# A nanobody on a Cof-type hydrolase, position by position

The surface covered here is a mixed one: helix, strand and loop residues of the target come together, with acidic groups, a basic one, and greasy and aromatic side chains close by. The target is hydrolase Cof from Bacillales, and the binder is a nanobody that reaches it mostly through CDR3, with help from CDR1, CDR2 and some framework residues. Everything below, structures and outcomes alike, is a model's prediction, not something measured at the bench.

Target sequence: MINTRRMIFFDVDGTLLDQHQRLPSSTKNAIKALQRDGHEIAIASGRSPFMIDDLAEELQIDSYVGFNGQYVILKGELIYHNPIESELLSSFSQFAIGNHHPLVYLNQESMRSNILYHSRIETCIAVLQHEHPKYDPQFHINRKIYQAMLFCTEDEELNYRNHFKGLEFVRWHPYAMDVLPAGGSKAIGIAQLIAKLGFSPDEVYAFGDNLNDIEMFRYVGNSVAMGNSPVSLKRLAQFVTTDVDQDGIANGLRMMGLIL

Starting nanobody: QVQLQESGGGLVQPGGSLRLSCAASGSSLSGSTIGWYRQAPGKQREPVAISLRFNTTEYAEPVKGRFTISRDNAQNKVYLQMNSLKPEDTAVYYCWLTNYYWRQLSWGQGTQVTVSS

The two are predicted to dock like this:
């Protein structure tokens, strides 16, 4: 198995981490084997960087695509970012405040609320197993913000979608939506990384398990869907491996001939 | 995708009880948040009860002390025990499920609960 150096991207949730947020030992061992063979490895996630850091440290991975393509680190160095445009963020923030809809702002380091306490924030953030974010109503002033959370119901959301075309709104709770710059995808972040490293897409492998991996799978030459993926993603992928908690990463890497 | 199927609705007298059930298929409830919303005639859909991971529960104020949510991860079901029912509890009750990291939000089709004498 002396082989050409390759580039491998791994999604986090449902790919590296199982549904209990645990890293399987077979996955960790397989990643270590890739590193010993000199392959380039990066994480490609919808997560903010501060939600990736512990996993990246455990796996000794220092390159990643975060915020679903909008924040890209190559070996510890920021090489690409696309924050929410500041005037757009300000207009959106004022509109939300005027509607009495609380916000949480996210950058690469933390999340902060624009209100001291709100029951909708507490309820929704508990889904992430996180306590109510600390209060900082000026967190978005003079900082780059890559994502916000808007706390409104389905009946309240249409006004935002109609007023703010430059933003993408993704509901994940009856009380909450993620707010992102329009047009983000993991594929954009991957393209930034591999251009700097000198790989073509056909030299790139990507493991993923959900719908935000579709663009990534269309972009890379070697796509691998986890067994726990939706059928639509499995049909798109070049290969399908076993479930995340059934050695899916190790099995997929063996299937590709990347580890023994 | 996850499909959610409610059952257990019906007609009940004030002060009575009902137990709603929601069966999930296409994915495990482990690692997900699941709960109940309701929509009364002419009103907006409102939250009722939520079961977070690790057995933490939350309730809307009008139902605290009267309703209890529980889950059975092994059978992939969630339940809403509704006691001391009032006419204002009349609504279509919807099961819903979310997993933030898996970008998953699903709704059931709803089950009617009618509280009247």
């Amino acid at each position: 198995m002396i082989n050409t150096r390759r580039m491998i991207f791994f999604d986090v949730d449902g790919t590296l981490l199982d549904q209990h947020q645990r890293l399987p030992s077979s996955t960790k061992n397989a990643i270590k084997a890739l590193q010993r063979d000199g392959h380039e490895i990066a994480i490609a996630s919808g997560r903010s960087p501060f939600m990736i850091d512990d996993l990246a440290e455990e796996l000794q991975i220092d390159s990643y695509v975060g915020f679903n393509g909008q924040y890209v680190i190559l070996k510890g160095e920021l090489i690409y970012h696309n924050p929410i445009e500041s005037e757009l963020l300000s207009s959106f923030s004022q509109f939300a405040i005027g509607n009495h809809h609380p916000l949480v702002y996210l950058n690469q380091e933390s999340m902060r609320s624009n209100i001291l306490y709100h029951s909708r924030i507490e309820t929704c953030i508990a889904v992430l197993q996180h306590e109510h974010p600390k209060y900082d109503p000026q967190f978005h002033i003079n900082r780059k913000i890559y994502q916000a959370m808007l706390f409104c119901t389905e009946d309240e959301e249409l006004n935002y979608r109609n007023h703010f075309k430059g933003l993408e709104f993704v509901r994940w709770h009856p009380y909450a939506m993620d707010v992102l710059p329009a047009g983000g995808s993991k594929a954009i972040g991957i393209a930034q990384l591999i251009a700097k490293l000198g790989f073509s897409p056909d030299e790139v492998y990507a493991f993923g398990d959900n719908l935000n991996d579709i663009e990534m799978f269309r972009y890379v030459g070697n796509s691998v869907a986890m067994g726990n993926s939706p059928v639509s993603l499995k049909r798109l992928a070049q290969f399908v491996t076993t479930d995340v908690d059934q050695d899916g990463i190790a099995n997929g890497l063996r299937m590709m001939g990347l580890i023994l | 995708q996850v499909q959610l199927q409610e059952s257990g609705g019906g007609l009940v007298q004030p002060g009575g009880s009902l137990r709603l059930s929601c069966a999930a298929s296409g994915s495990s409830l482990s690692g997900s948040t699941i709960g109940w919303y309701r929509q009364a005639p002419g009103k907006q859909r409102e939250p009722v009860a939520i079961s977070l991971r690790f057995n933490t529960t939350e309730y809307a104020e009008p139902v605290k002390g009267r309703f209890t949510i529980s889950r059975d991860n092994a059978q992939n079901k969630v339940y809403l025990q509704m006691n001391s029912l009032k006419p204002e509890d009349t609504a279509v009750y919807y099961c819903w499920l979310t997993n933030y990291y898996w970008r998953q939000l699903s709704w059931g089709q709803g089950t009617q609960v009618t509280v009247s004498s």

Residues are numbered sequentially along each chain. "The reference" is the best-ranked design so far; each variant is compared with it and replaces it only by ranking better.

## CDR2 beside V127 and Q129

The first variant carries R to N at position 53, in CDR2. It is favored by the calculation and becomes the reference. In the starting design, the binder's R53 lies against the target's Q129 and hydrogen-bonds to it. N53 only grazes V127 and Q129, and elsewhere the binder's R103 loses its salt bridge with the target's D178. The listed contacts shrink, so they don't explain the gain.

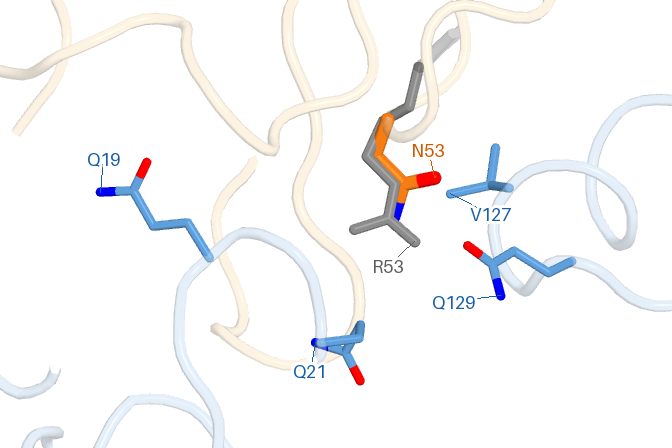
R53N in close-up, with the old side chain gray, the new one orange, and target residues Q19, Q21, V127 and Q129 blue. In every panel, a dashed line is a polar contact in that particular model; the text counts only contacts that most of the models share.

## The middle of CDR3, around D13 and R47

Next come Y to F at position 100 and Y to R at position 101, two neighbors in CDR3. The pair is strongly disfavored by the calculation, and the reference stays. There, Y100 lies against the target's L128, W172 and D178 and hydrogen-bonds to Q147 and D178, while Y101 covers D13, Q21 and R47. The variant has no reliable placement, so its new contacts can't be read. One plausible problem is that R101 brings positive charge towards the target's R47, but the pair doesn't separate the two effects.

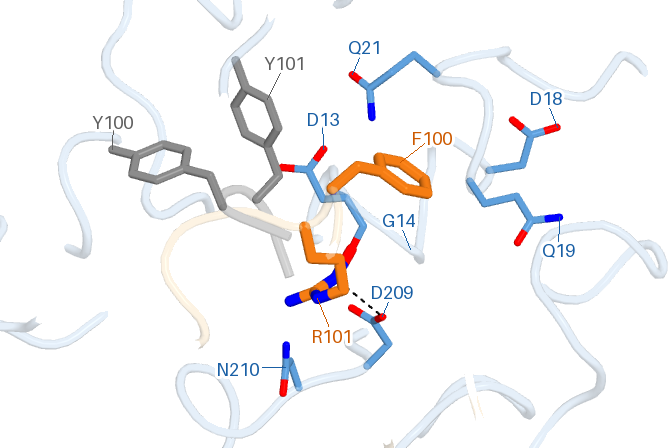
Y100F and Y101R in close-up, with target residues D13, G14, D18, Q19, Q21, D209 and N210.

Another variant combines Y to R at position 101 with R to N at position 103, also in CDR3. By the model it is much less likely to bind, and it is not kept. The reference's R103 makes only slight contact with the target's G46, N210 and N212, whereas Y101 is well engaged. Again the model finds no dependable pose. Charge repulsion between R101 and R47 would fit here too, though N103 may contribute.

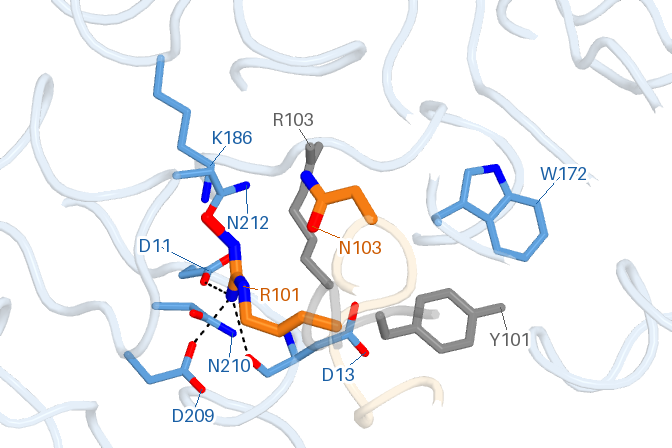
Y101R and R103N in close-up, with target residues D11, D13, W172, K186, D209, N210 and N212.

With N to S at position 53 and Y to L at position 101, the result is a variant disfavored by the calculation, so the reference holds. S53 still just grazes Q129. L101 keeps D13 but lets go of Q21 and R47, perhaps because leucine is smaller than tyrosine. R103 picks up V170 and D178, and W102 gains N210 but leaves G14. S30 loses its hydrogen bond to the target's H20, and P47 its contact with Y175.

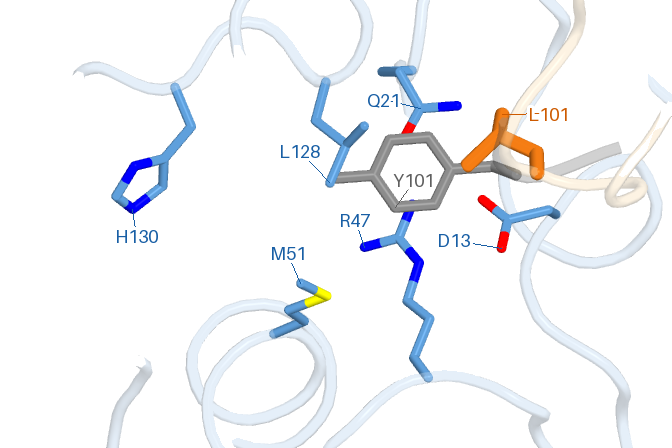
Y101L in close-up, with target residues D13, Q21, R47, M51, L128 and H130.

S to Q at position 28, in CDR1, is paired with W to Y at position 102, in CDR3. This variant is strongly favored by the calculation, and both substitutions enter the reference. Q28 grazes the target's Q19 just as S28 did. The old W102 lies against D13, G14 and Q19, and its backbone hydrogen-bonds to N210. Y102 instead touches D13 and N210, while its side chain hydrogen-bonds to D209 and to the backbone of D13. A likely reason is that tyrosine's hydroxyl suits this polar corner, although S28Q was not tested apart. R103 now reaches V170 and D178 as well.

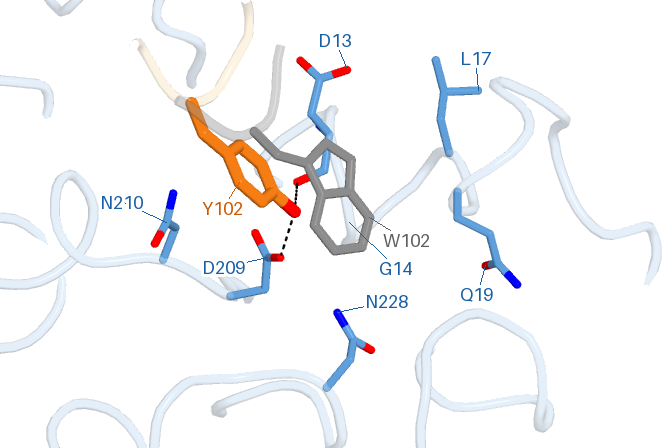
W102Y in close-up, with target residues D13, G14, L17, Q19, D209, N210 and N228.

Y to R at position 100 comes together with Y to M at position 101. The calculation strongly disfavors the pair, and neither is carried forward. In the reference, Y100 sits among the target's M51, L128, M149, W172 and D178, with hydrogen bonds to Q147 and D178; Y101 still covers D13, Q21 and R47. No trustworthy pose emerges for the variant. Losing two aromatic rings at once probably hurts, but the shares can't be divided.

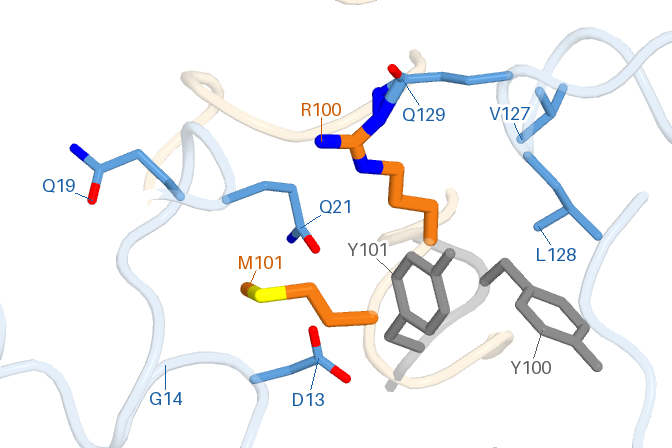
Y100R and Y101M in close-up, with target residues D13, G14, Q19, Q21, V127, L128 and Q129.

## The end of CDR3, along R171 to P174

L to F at position 105, near the end of CDR3, is tested alone. The calculation neither favors nor disfavors it: the variant ranks about level with the reference, which stays as it was. F105 lies against the same target residues as L105, namely R171, W172, H173 and P174. Both side chains are hydrophobic, which may be why the swap is tolerated. Small changes elsewhere go both ways: W107 gains a hydrogen bond to E154, for instance, while Y100 loses M149.

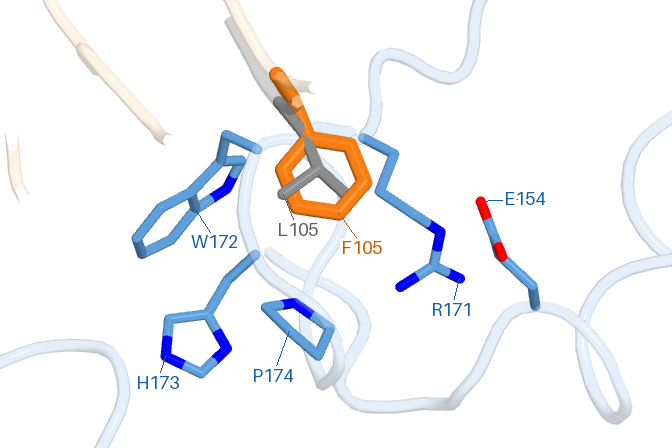
L105F in close-up, with target residues E154, R171, W172, H173 and P174.

## Position 101 and its surroundings

A further variant has T to S at position 98 and Y to R at position 101, both in CDR3. It is much less likely to bind, by the model, and is set aside. S98 keeps the hydrogen bond to the backbone of the target's W172 but loses T98's contact with V127. R101 still touches D13, yet it gives up Q21 and sits close to R47. Two positive charges near each other are a probable cost, with T98S a possible contributor.

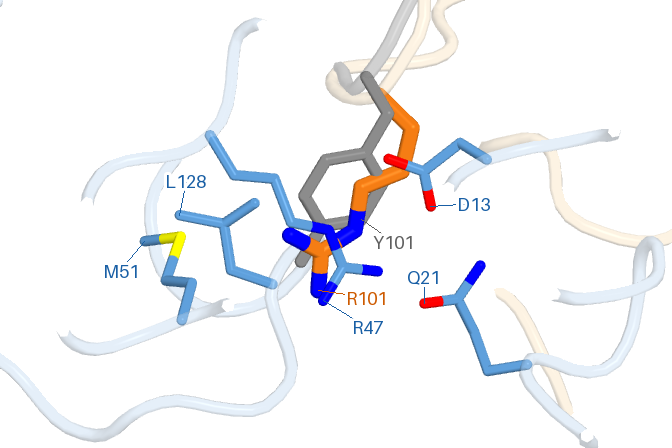
Y101R in close-up, with target residues D13, Q21, R47, M51 and L128.

S to Q at position 30, in CDR1, and Y to N at position 101 make up the following variant. The calculation disfavors it, and the reference is unchanged. Q30 gains ground, lying against the target's Q19 and H20 and hydrogen-bonding to H20, where S30 only brushed them. N101 hydrogen-bonds to D13 but no longer covers Q21 or R47. Asparagine is likely too small to replace the tyrosine, and the CDR1 gains don't make up the difference.

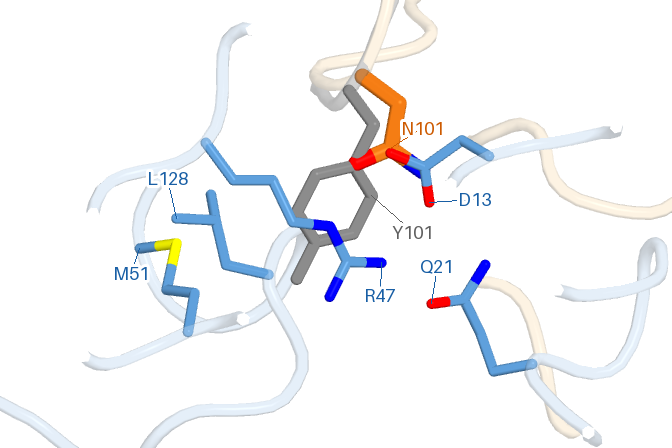
Y101N in close-up, with target residues D13, Q21, R47, M51 and L128.

Y to L at position 101 now appears by itself. It is strongly disfavored by the calculation, and Y101 remains in the reference. Because nothing else changes, this result belongs to the one substitution. L101 keeps D13 and loses Q21 and R47, while the neighboring Y102 also loses its packing against D13. Leucine has neither the ring nor the hydroxyl of tyrosine, which may leave this mostly polar spot poorly served.

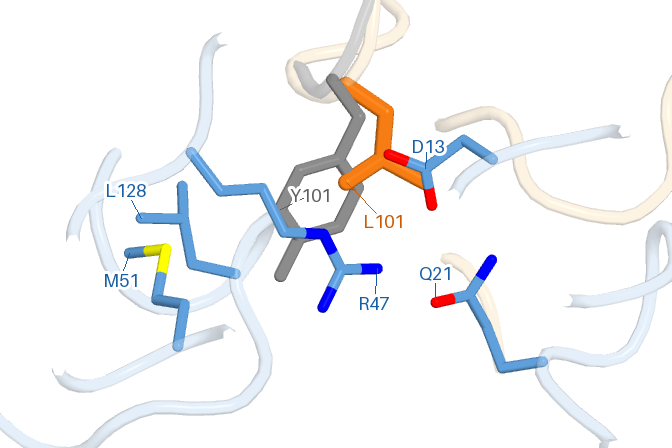
Y101L in close-up, with target residues D13, Q21, R47, M51 and L128.

## CDR1, near Q19 and V127

In CDR1, G to S at position 31 is joined by T to E at position 33. By the model, this variant is far less likely to bind, and the reference stands. S31 has the same slight contact with the target's Q19 as G31. E33 still lies against V127, as T33 did, but T98 loses that residue. A charged group beside a hydrophobic valine is a plausible penalty, though G31S can't be cleared.

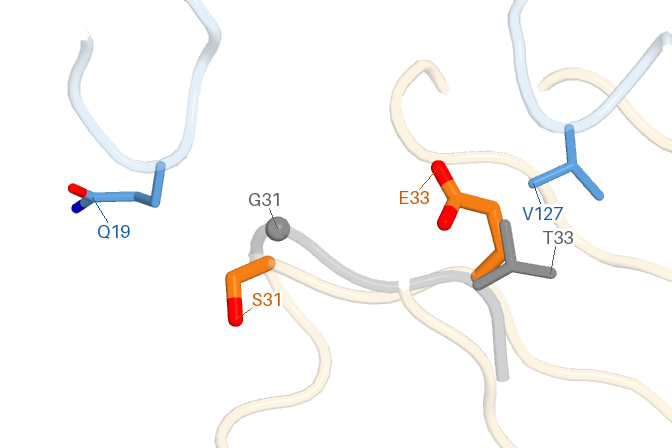
T33E and G31S in close-up, with target residues Q19 and V127.

## CDR3 between P174 and D178

W to I at position 96 and R to K at position 103 change two CDR3 residues together. The calculation favors the variant, and both substitutions join the reference. I96 keeps the target's P174 but drops H173. K103 retains V170 and the salt bridge with D178, giving up R103's hydrogen bond to Q147; lysine carries the same positive charge, which probably preserves the bridge. Y101 gains L128 and W107 a hydrogen bond to E154, while T98 loses its hydrogen bond to the backbone of W172. These mixed changes don't clearly account for the improvement.

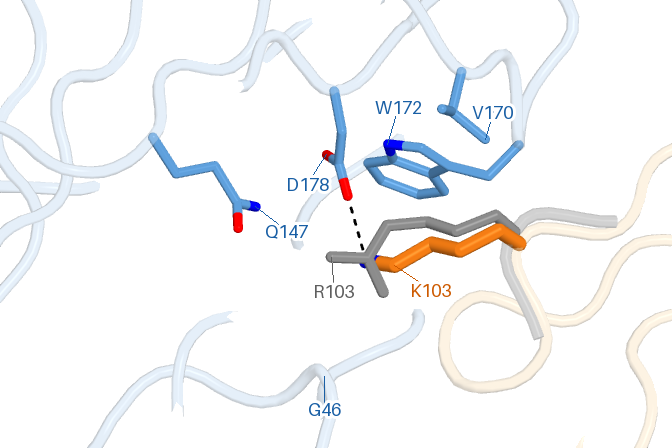
R103K in close-up, with target residues G46, Q147, V170, W172 and D178.

Y to G at position 100 is then combined with K to F at position 103. The pair is strongly disfavored by the calculation and goes no further. The reference's Y100 lies against M51, L128, M149 and W172, and K103 holds its salt bridge with D178. The variant's pose is not dependable. Glycine offers no side chain and phenylalanine no charge, so both sites probably lose what they supplied.

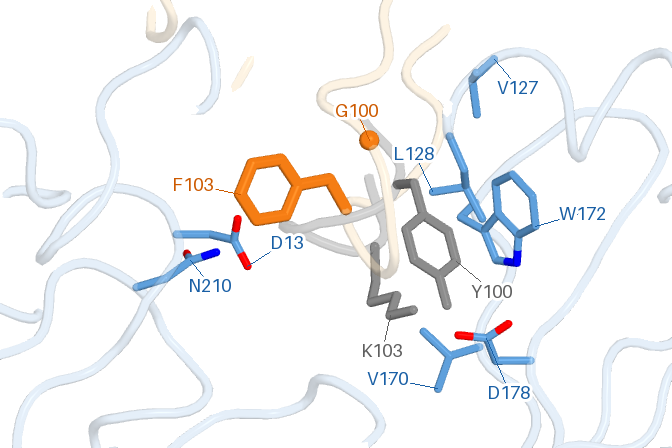
K103F and Y100G, with the variant laid onto the earlier design's pose, near target residues D13, V127, L128, V170, W172, D178 and N210.

## CDR1 and CDR3 changed together

G to F at position 31 and Q to Y at position 104 pair a CDR1 site with a CDR3 one. By the model, the variant is much less likely to bind, so the reference persists. F31 gains contacts with the target's G14, Q19, N228 and V244, while Y104 merely skims R171 and W172, like Q104 before it. Y101, however, loses Q21 and L128. The bulk of F31 may disturb its surroundings, but the contacts alone don't explain so large a drop.

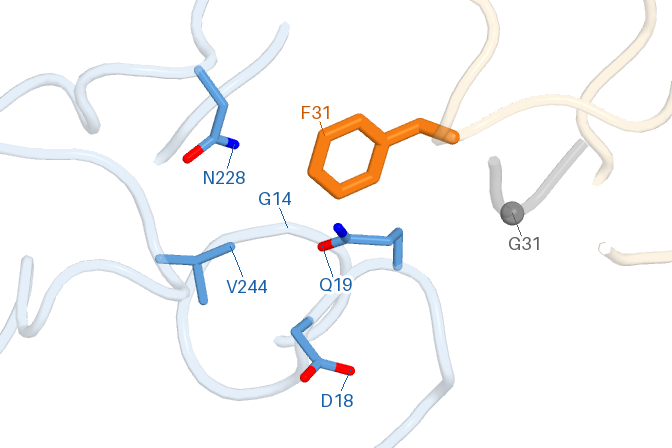
G31F in close-up, with target residues G14, D18, Q19, N228 and V244.

G to Y at position 31 is next, alongside K to T at position 103. This variant is strongly disfavored by the calculation, and K103 and G31 both stay. The model gives no reliable arrangement to inspect. Threonine is uncharged and can't keep K103's salt bridge with D178, a likely part of the loss, but G31Y changes at the same time.

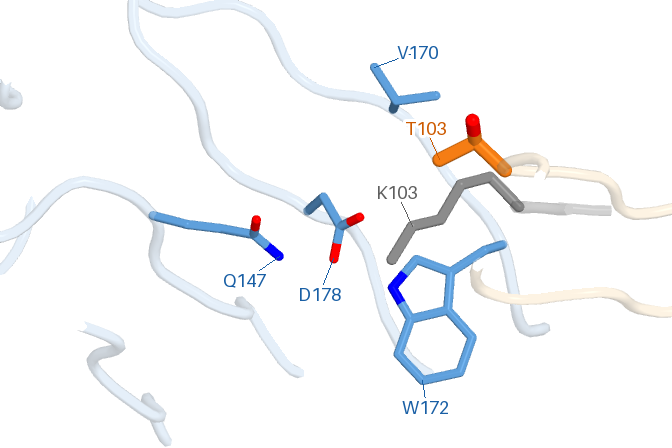
K103T in close-up, with target residues Q147, V170, W172 and D178.

T to V at position 33 accompanies Y to P at position 102. The calculation disfavors the variant, and the reference is retained. The whole pose shifts: V33 moves onto the target's H173 and P174, and R45 forms a salt bridge with E154. P102 only skims N210, whereas Y102 lies against D13, D209 and N210 and hydrogen-bonds to D209. Proline has no hydroxyl to replace that bond, a probable cost, although T33V may matter too.

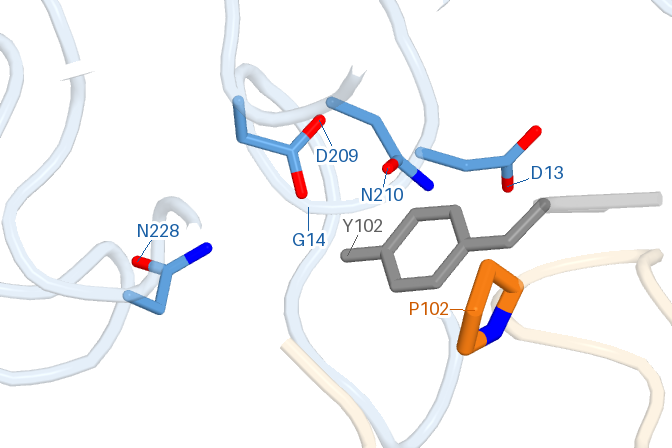
Y102P in close-up, with target residues D13, G14, D209, N210 and N228.

The best design overall is therefore the reference carrying R53N, S28Q, W102Y, W96I and R103K. It is strongly favored over the starting nanobody by the calculation, and its predicted interface is confident.

Final design: QVQLQESGGGLVQPGGSLRLSCAASGSQLSGSTIGWYRQAPGKQREPVAISLNFNTTEYAEPVKGRFTISRDNAQNKVYLQMNSLKPEDTAVYYCILTNYYYKQLSWGQGTQVTVSS

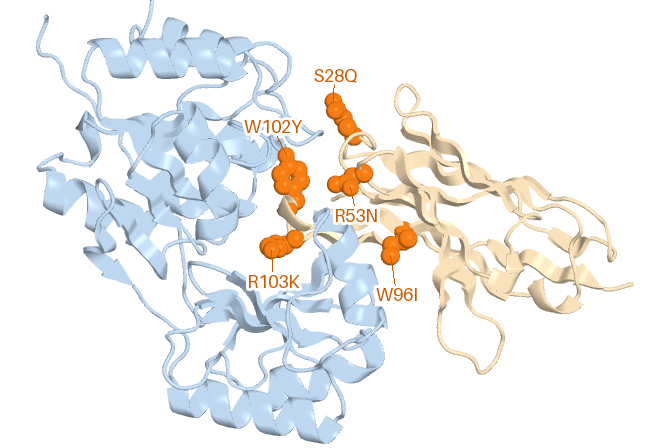
The whole final complex, with the target pale blue, the binder pale orange, and the side chains that differ from the start shown as orange spheres.

## What this target wants from a binder

The predictions favor a CDR3 that carries most of the interface. Position 101 wants tyrosine, reaching D13, Q21 and R47: leucine alone is strongly disfavored, and every variant with arginine, asparagine or methionine there also falls short, though those came with other changes. Arginine is an especially poor prospect so close to R47. Position 100 also appears to want tyrosine, among M51, L128, M149 and W172; phenylalanine, arginine and glycine all appear in strongly disfavored pairs.

At position 102, tyrosine suits the polar corner of D13, D209 and N210 better than tryptophan or proline, as far as paired substitutions can show. Position 103 seems to need a positive charge facing D178, with lysine or arginine preferable to an uncharged residue. Position 105 needs a hydrophobic side chain against R171 to P174, and leucine and phenylalanine serve about equally.

Around this core, asparagine is favored over arginine at position 53, for reasons the contacts don't reveal, and isoleucine is acceptable at position 96. In CDR1, it is prudent to leave G31 small and to avoid glutamate at position 33, but neither was tested alone. The broader lesson is that extra contacts at the edge, such as those of Q30 or F31, don't rescue a variant in these predictions when the center of CDR3 is weakened.